# Mutating a minibinder against a ribosomal protein acetyltransferase

A tryptophan stands on a strand in the middle of the binding site, offering a broad aromatic face among hydrophobic and acidic neighbors. It belongs to the target, [ribosomal protein bS18]-alanine N-acetyltransferase from an unclassified Candidatus Arthromitus. All structures and binding effects described here are predicted by computer, not measured at the bench.

Target sequence: MIDFKKIHVKKSNSSHINSIYLISKSNIKNSWSIESFNDDFNNIFSEYFSLMYENKIIGFISIWVIIDEVTITNISIHNEYKGIGLSNYLMDYLINNYDNYTILLEVRESNKIAINLYKKFKFKEIGRRNNYYKFPSEDAIIMKKF

Starting binder: MSIEELIKELVRLFPKYVDTKDEKTLAEIFATLAKLAEKGITYYINDDEVRVFLDGGKLMPFIPARPPGQ

This is the structural model for those sequences.
């Protein structure tokens, strides 16, 4: 049984990156390598936030913050913790902490669960990139809040 | 344009070029890179990524052609 009082979001540190990689690898088709996560974590415009259950990392969100725009680059929940709305904690944290920013993302056309999550948080489809994703090849839907 | 604004343009333009192969978009990318070069900033670009070398190459911002899917 999950005690929701023990769930919180915190800024990720370098010790979180292996867990973030493993969560991403288990959930995302053709996900980034550990090397790509390390490179992105060290980008000057990247911010990473871990969803914690006590001391366990059970999800994360990663973003780029450039001037007045935020791009969501990754969001994922540990498989054992999916299906109970925990991604809302990460989205709420993002929206509350970046309320003056335009927020953009790309998402696989087939990922209806994620698309519906983003629509719940007032994102709207603004475009499409043909065959943007690989293995499998798939269109990306571009979504924007604000 | 500031260095940060030029990086923002690359973040916008590079995935668009990868998606469309539009020659106008490619020209905009190289115009943006030329403005960085005017500021003494070197870069690396291929089909998968752009890197910009700041602070004498100690900071190497990474702009992938295809962020991971969600």
């Amino acid at each position: 049984m999950i005690d929701f009082k023990k769930i919180h979001v915190k800024k990720s540190n370098s010790s979180h990156i292996n867990s973030i990689y493993l969560i991403s690898k288990s959930n995302i088709k053709n996900s980034w390598s550990i090397e790509s996560f390390n490179d992105d974590f060290n980008n000057i415009f990247s911010e990473y936030f871990s969803l914690m259950y006590e001391n366990k990392i059970i999800g994360f969100i990663s973003i780029w913050v450039i001037i007045d725009e935020v791009t969501i680059t990754n969001i994922s929940i540990h498989n054992e913790y999916k299906g109970i709305g925990l991604s809302n904690y990460l989205m709420d944290y993002l929206i509350n902490n970046y309320d003056n920013y335009t927020i953009l993302l790309e998402v696989r056309e087939s990922n209806k669960i994620a698309i519906n999550l983003y629509k719940k948080f007032k994102f709207k489809e603004i475009g499409r990139r043909n065959n943007y994703y690989k293995f499998p090849s798939e269109d990306a839907i571009i979504m924007k809040k604000f | 344009m500031s260095i940060e604004e030029l990086i923002k343009e690359l973040v916008r333009l590079f995935p668009k070029y990868v998606d469309t192969k539009d020659e106008k978009t490619l020209a905009e990318i190289f115009a943006t890179l030329a403005k960085l070069a005017e500021k003494g900033i070197t870069y690396y670009i291929n089909d998968d990524e752009v890197r910009v070398f700041l602070d004498g190459g100690k900071l190497m911002p990474f702009i992938p052609a295809r962020p991971p899917g969600q």

The 70-residue binder meets the target with its first helix, its third strand and a C-terminal tail, with Val11 and Pro64 resting on the target's Trp64. Each mutant is compared with the parent sequence, meaning the best design so far.

## P61F

The first mutant, P61F, is predicted to stabilize binding. Pro61, in the binder's third strand, lies against the target's Ile44 and Phe45, whereas phenylalanine lies against Asn43 and Phe45. The binder's Met60 also gains packing and a backbone hydrogen bond with target Ile44. Aromatic contact and better strand pairing may both contribute. P61F joins the parent sequence.

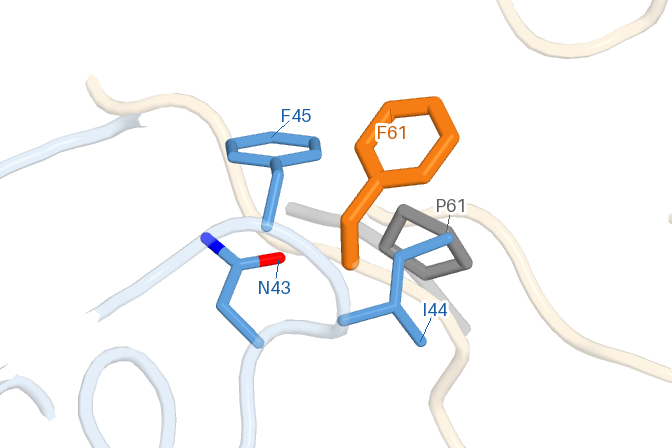
P61F beside target Asn43, Ile44 and Phe45, with the old side chain gray, the new one orange and target residues blue. Only one of the repeated predictions is pictured each time, with dashes for its possible hydrogen bonds; the text counts only contacts that most of the models share.

## F62R

Predicted affinity after F62R stands above that of the parent sequence. The old ring packs against the target's Ser36, Asp39 and Asp40. Arginine gives up that packing but retains the backbone hydrogen bond to Asn43. A positive charge may suit this acidic patch better, although no salt bridge forms there. F62R is kept.

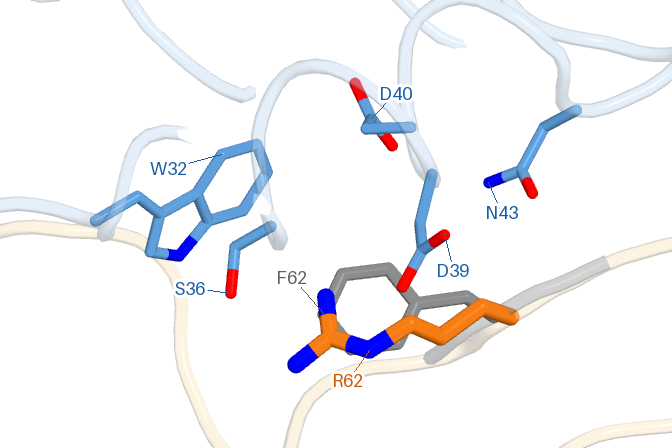
F62R with target Ser36, Asp39, Asp40 and Asn43.

## E4Q

There is reason to expect that E4Q weakens binding. In the binder's first helix, glutamate and glutamine both touch the target's Phe45 and Ile67. The mutation removes a negative charge, but the contacts do not show why that should matter. Glu4 stays.

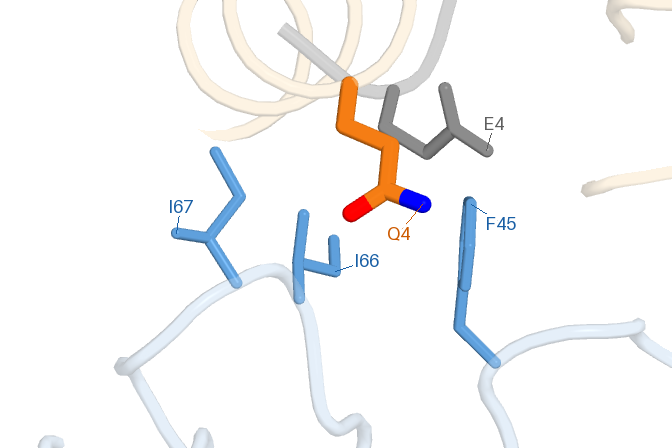
E4Q with target Phe45, Ile66 and Ile67.

## P67L

The P67L mutation boosts computed affinity. Proline in the binder's tail rests on the target's Tyr132. Leucine instead reaches Trp64 and Thr73, and its backbone hydrogen-bonds to Tyr132. The likely benefits are hydrophobic contact with the tryptophan and a backbone freed from proline's ring. P67L is carried forward.

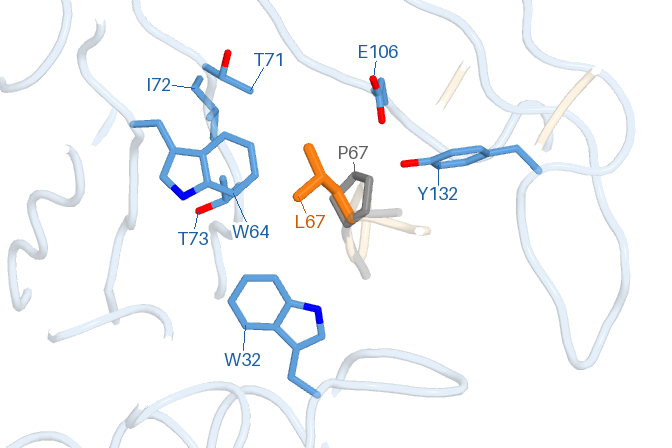
P67L with target Trp64, Thr73 and Tyr132.

## M60S

The M60S mutant is predicted to bind about as strongly as the parent sequence. Serine loses methionine's packing on the target's Ile44, which binder Leu59 takes up, while the backbone hydrogen bond to Ile44 survives. This strand position seems to work mainly through its backbone. Met60 remains.

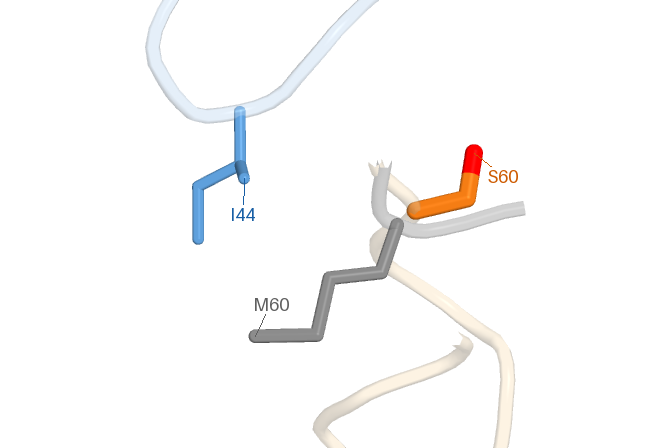
M60S beside target Ile44.

## L67R

L67R is modelled as neutral for binding. Arginine preserves the contact with target Trp64 and the backbone bond to Tyr132, trading Thr73 packing for a salt bridge with Glu106. Its long, flexible stem can plausibly stand in for leucine, with the exchanged contacts roughly cancelling. Leu67 is retained.

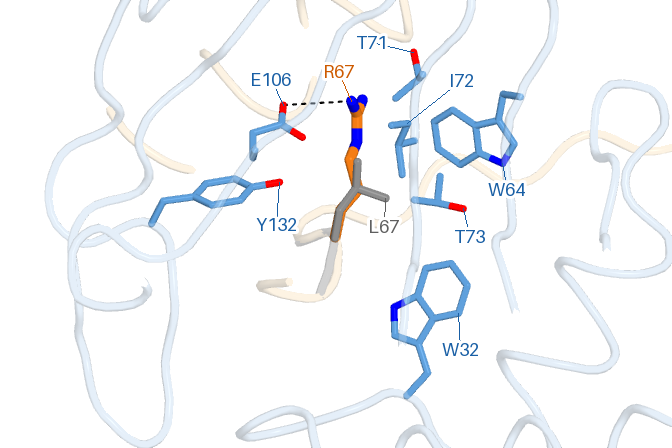
L67R with target Trp64, Thr73, Glu106 and Tyr132.

## F61L

For F61L, the prediction is a destabilized complex. In the current parent sequence, Phe61 touches the target's Trp64 as well as Asn43 and Phe45. Leucine picks up Ile44 but misses Trp64, and binder Met60 loses its packing and backbone bond with Ile44. Hydrophobicity alone appears insufficient, so Phe61 stays.

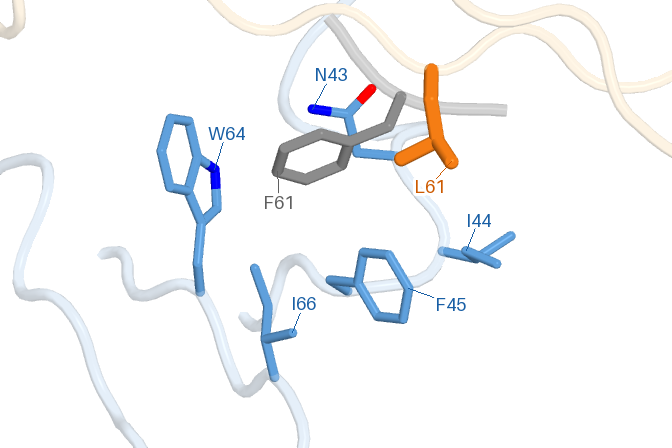
F61L with target Asn43, Ile44, Phe45 and Trp64.

## E5F

Computed affinity after E5F is level with that of the parent sequence. Either side chain at this helix position packs on the target's Ile67. The ring finds no additional partner, which may explain why extra hydrophobic surface buys nothing. The mutation is set aside.

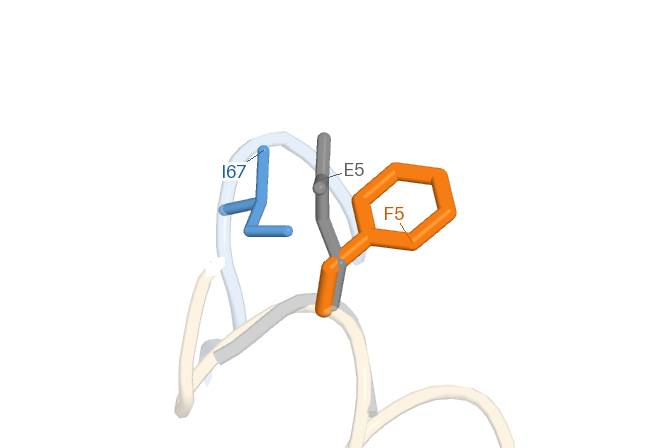
E5F beside target Ile67.

## L67W

L67W is expected to make binding much weaker. Tryptophan retains leucine's contacts and adds packing on the target's Trp32 and Tyr132, so the contacts alone do not explain the drop. Since leucine and flexible arginine both fit, a broad, rigid ring may crowd this space. The parent sequence keeps Leu67.

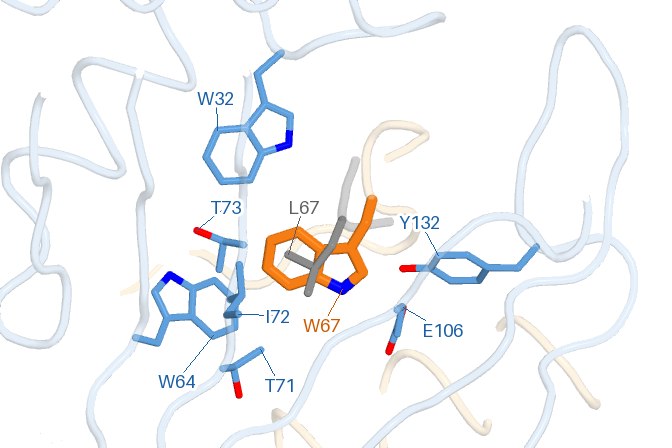
L67W among target Trp32, Trp64, Thr73 and Tyr132.

## R66K

The R66K mutation leaves predicted affinity essentially intact. Like arginine, lysine in the binder's tail packs on target Tyr132 and hydrogen-bonds to its backbone. It loses contact with Lys134, shedding some packing but also a close approach of positive charges, effects that may offset each other. Arg66 remains.

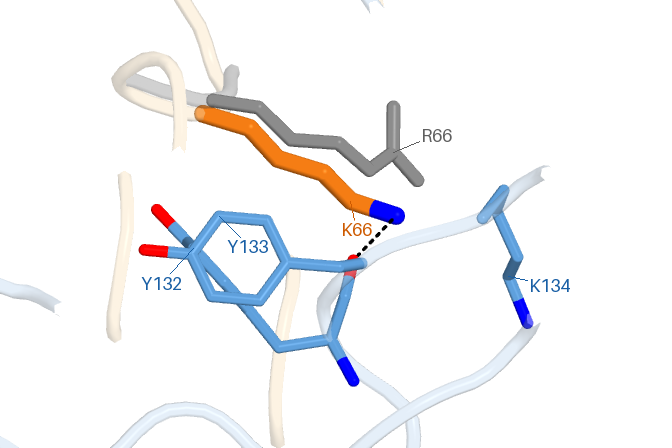
R66K with target Tyr132, Tyr133 and Lys134.

## F61Y

The F61Y mutant is computed to bind more weakly than the parent sequence. Tyrosine lies against the target's Ile44 and Phe45, giving up Asn43 and Trp64. The added hydroxyl may force the ring into another position. Like leucine, it misses the tryptophan, and it is not adopted.

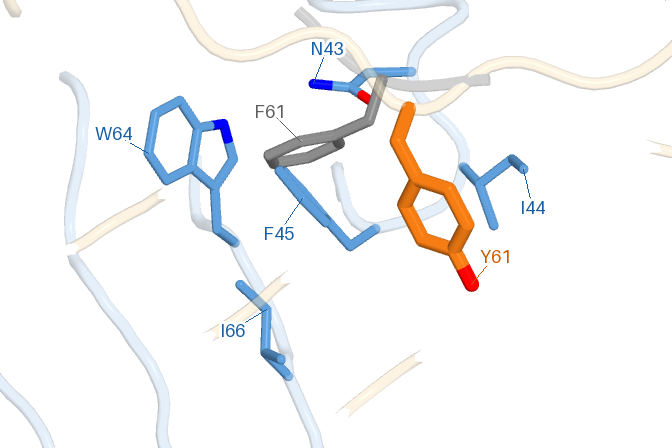
F61Y with target Asn43, Ile44, Phe45 and Trp64.

## M60L

M60L is neutral for predicted binding. Leucine reproduces both methionine's packing on target Ile44 and its backbone hydrogen bond. Together with the serine mutant, this suggests that side-chain identity matters little here. The parent sequence is unchanged.

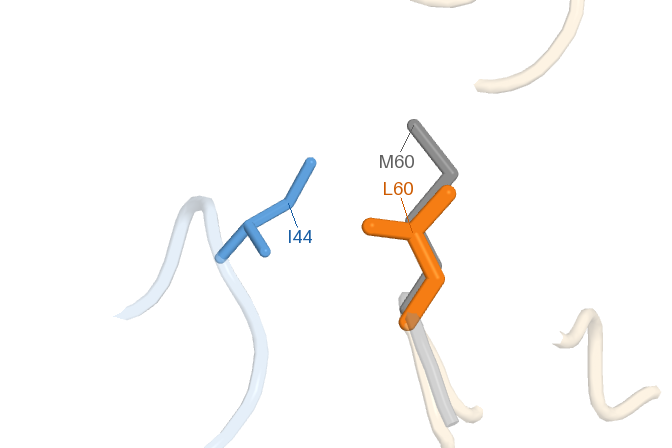
M60L beside target Ile44.

## K16G

The computed verdict on K16G is neutral. Lys16, in the binder's first helix, only grazes the target's Arg129, and glycine merely brushes Tyr132. Nearby, binder Pro15 gains a backbone hydrogen bond to Arg129, while Asp19 exchanges Arg129 packing for a salt bridge with Lys134. The position appears peripheral, and Lys16 stays.

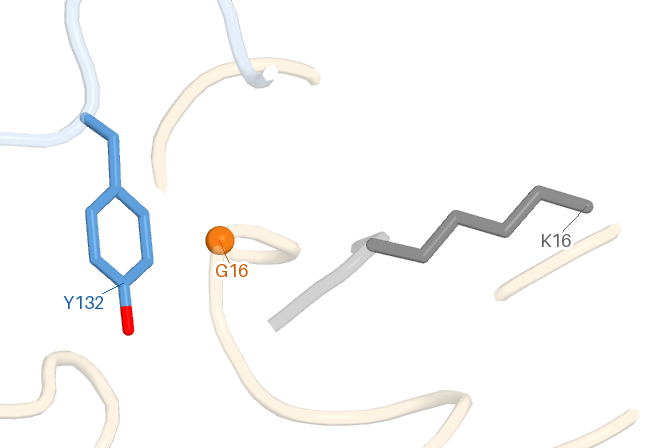
K16G near target Tyr132, with the old binder laid onto the new pose.

## E4D

After E4D, modelled affinity matches that of the parent sequence. Aspartate is shorter than glutamate but still touches the target's Phe45 and Ile67. Compared with the glutamine mutant, this hints that charge matters more than length, though no salt bridge accounts for it. Glu4 is retained.

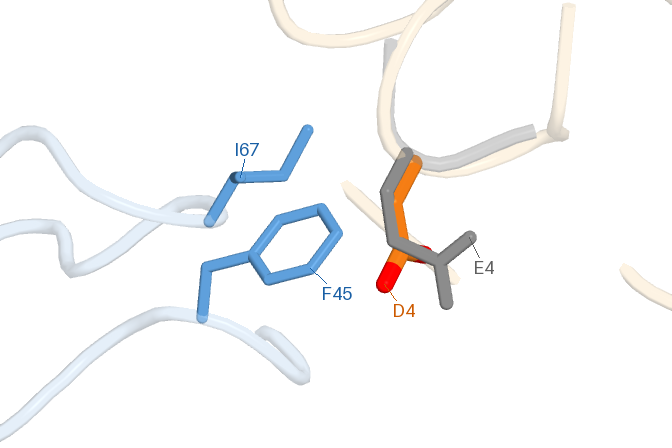
E4D with target Phe45 and Ile67.

## G69N

We can expect G69N to strengthen binding. Gly69, near the tip of the binder's tail, hardly reaches the target's Arg108 and Tyr133. Asparagine packs on Asn74 and hydrogen-bonds to Tyr118 and the backbones of Ile75 and Glu106, while its own backbone bonds to Thr73 and Tyr133.

The binder's Arg66 and Gln70 also gain backbone hydrogen bonds, to target Trp32 and Arg108 respectively. A compact amide, able to donate and accept, seems well suited to anchoring the tail among these polar groups. G69N enters the parent sequence.

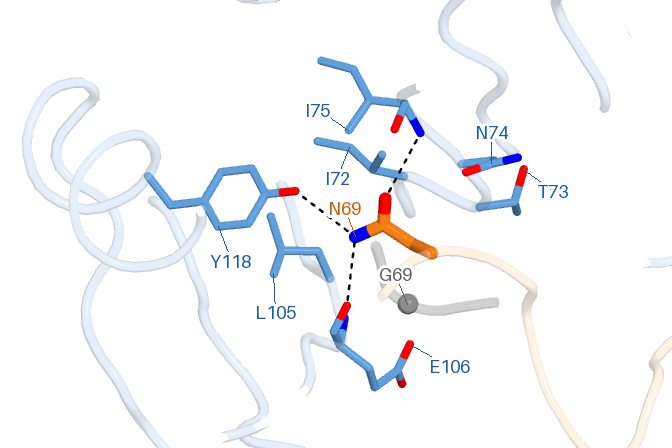
G69N with target Thr73, Asn74, Ile75, Glu106 and Tyr118.

## Q70L

The Q70L mutation compromises predicted affinity. The binder's terminal glutamine packs on the target's Ile28, Arg108 and Tyr133 and hydrogen-bonds with Arg108. Leucine turns toward a largely hydrophobic group that includes Ile72, Ile75, Leu105 and Val107. The Arg108 bonds disappear, as do backbone bonds from binder Arg62 to target Asn43 and from Arg66 to Trp32. The new packing apparently cannot repay this rearrangement, so Gln70 stays.

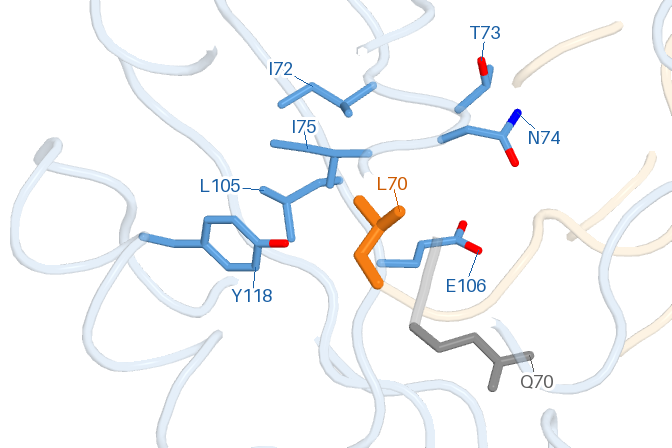
Q70L with target Ile72, Asn74, Ile75, Leu105 and Tyr118.

## E5N

The E5N mutant is modelled as binding on a par with the parent sequence. Asparagine touches target Ile67 just as glutamate and phenylalanine do, suggesting little preference for charge or size. The mutation is not carried forward.

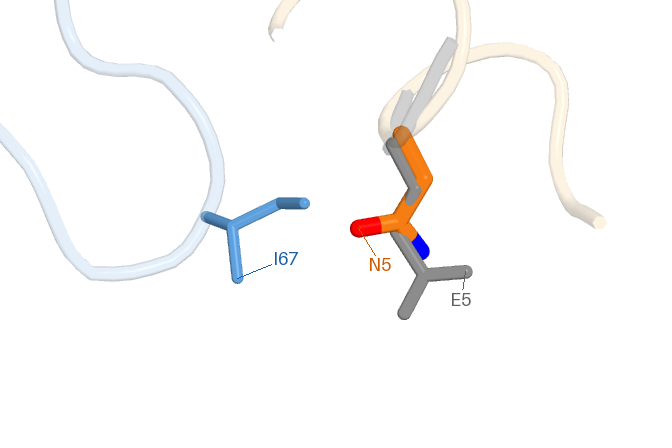
E5N beside target Ile67.

## What this target wants from a binder

The best design combines P61F, F62R, P67L and G69N. It is predicted to bind far better than the starting binder, through a confidently modelled interface.

Final binder: MSIEELIKELVRLFPKYVDTKDEKTLAEIFATLAKLAEKGITYYINDDEVRVFLDGGKLMFRIPARLPNQ

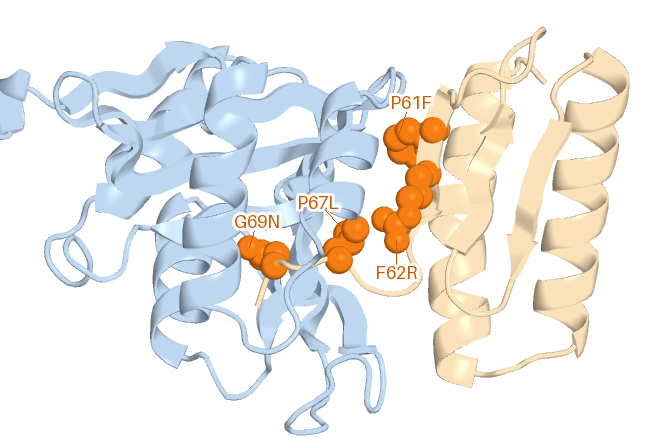
The final complex, with the target pale blue, the binder pale orange and side chains that differ from the start as orange spheres.

Along the binder's third strand, the predictions favor phenylalanine at position 61, reaching the target's Phe45 and Trp64, and arginine over phenylalanine at 62, near the acidic patch. Position 60 pairs its backbone with target Ile44 and accepts varied side chains.

In the tail, they favor leucine or arginine at 67 against target Trp64, asparagine at 69 to meet Tyr118 and nearby backbone groups, and glutamine at 70 to engage Arg108. Either arginine or lysine serves at 66. In the helix, an acidic residue is preferred at 4, while 5 and 16 tolerate the changes tried.

The predictions argue against proline, leucine or tyrosine at 61, glutamine at 4, leucine at 70, and proline or especially tryptophan at 67. Side chains that fit while preserving the surrounding hydrogen bonds appear more useful here than added hydrophobic bulk.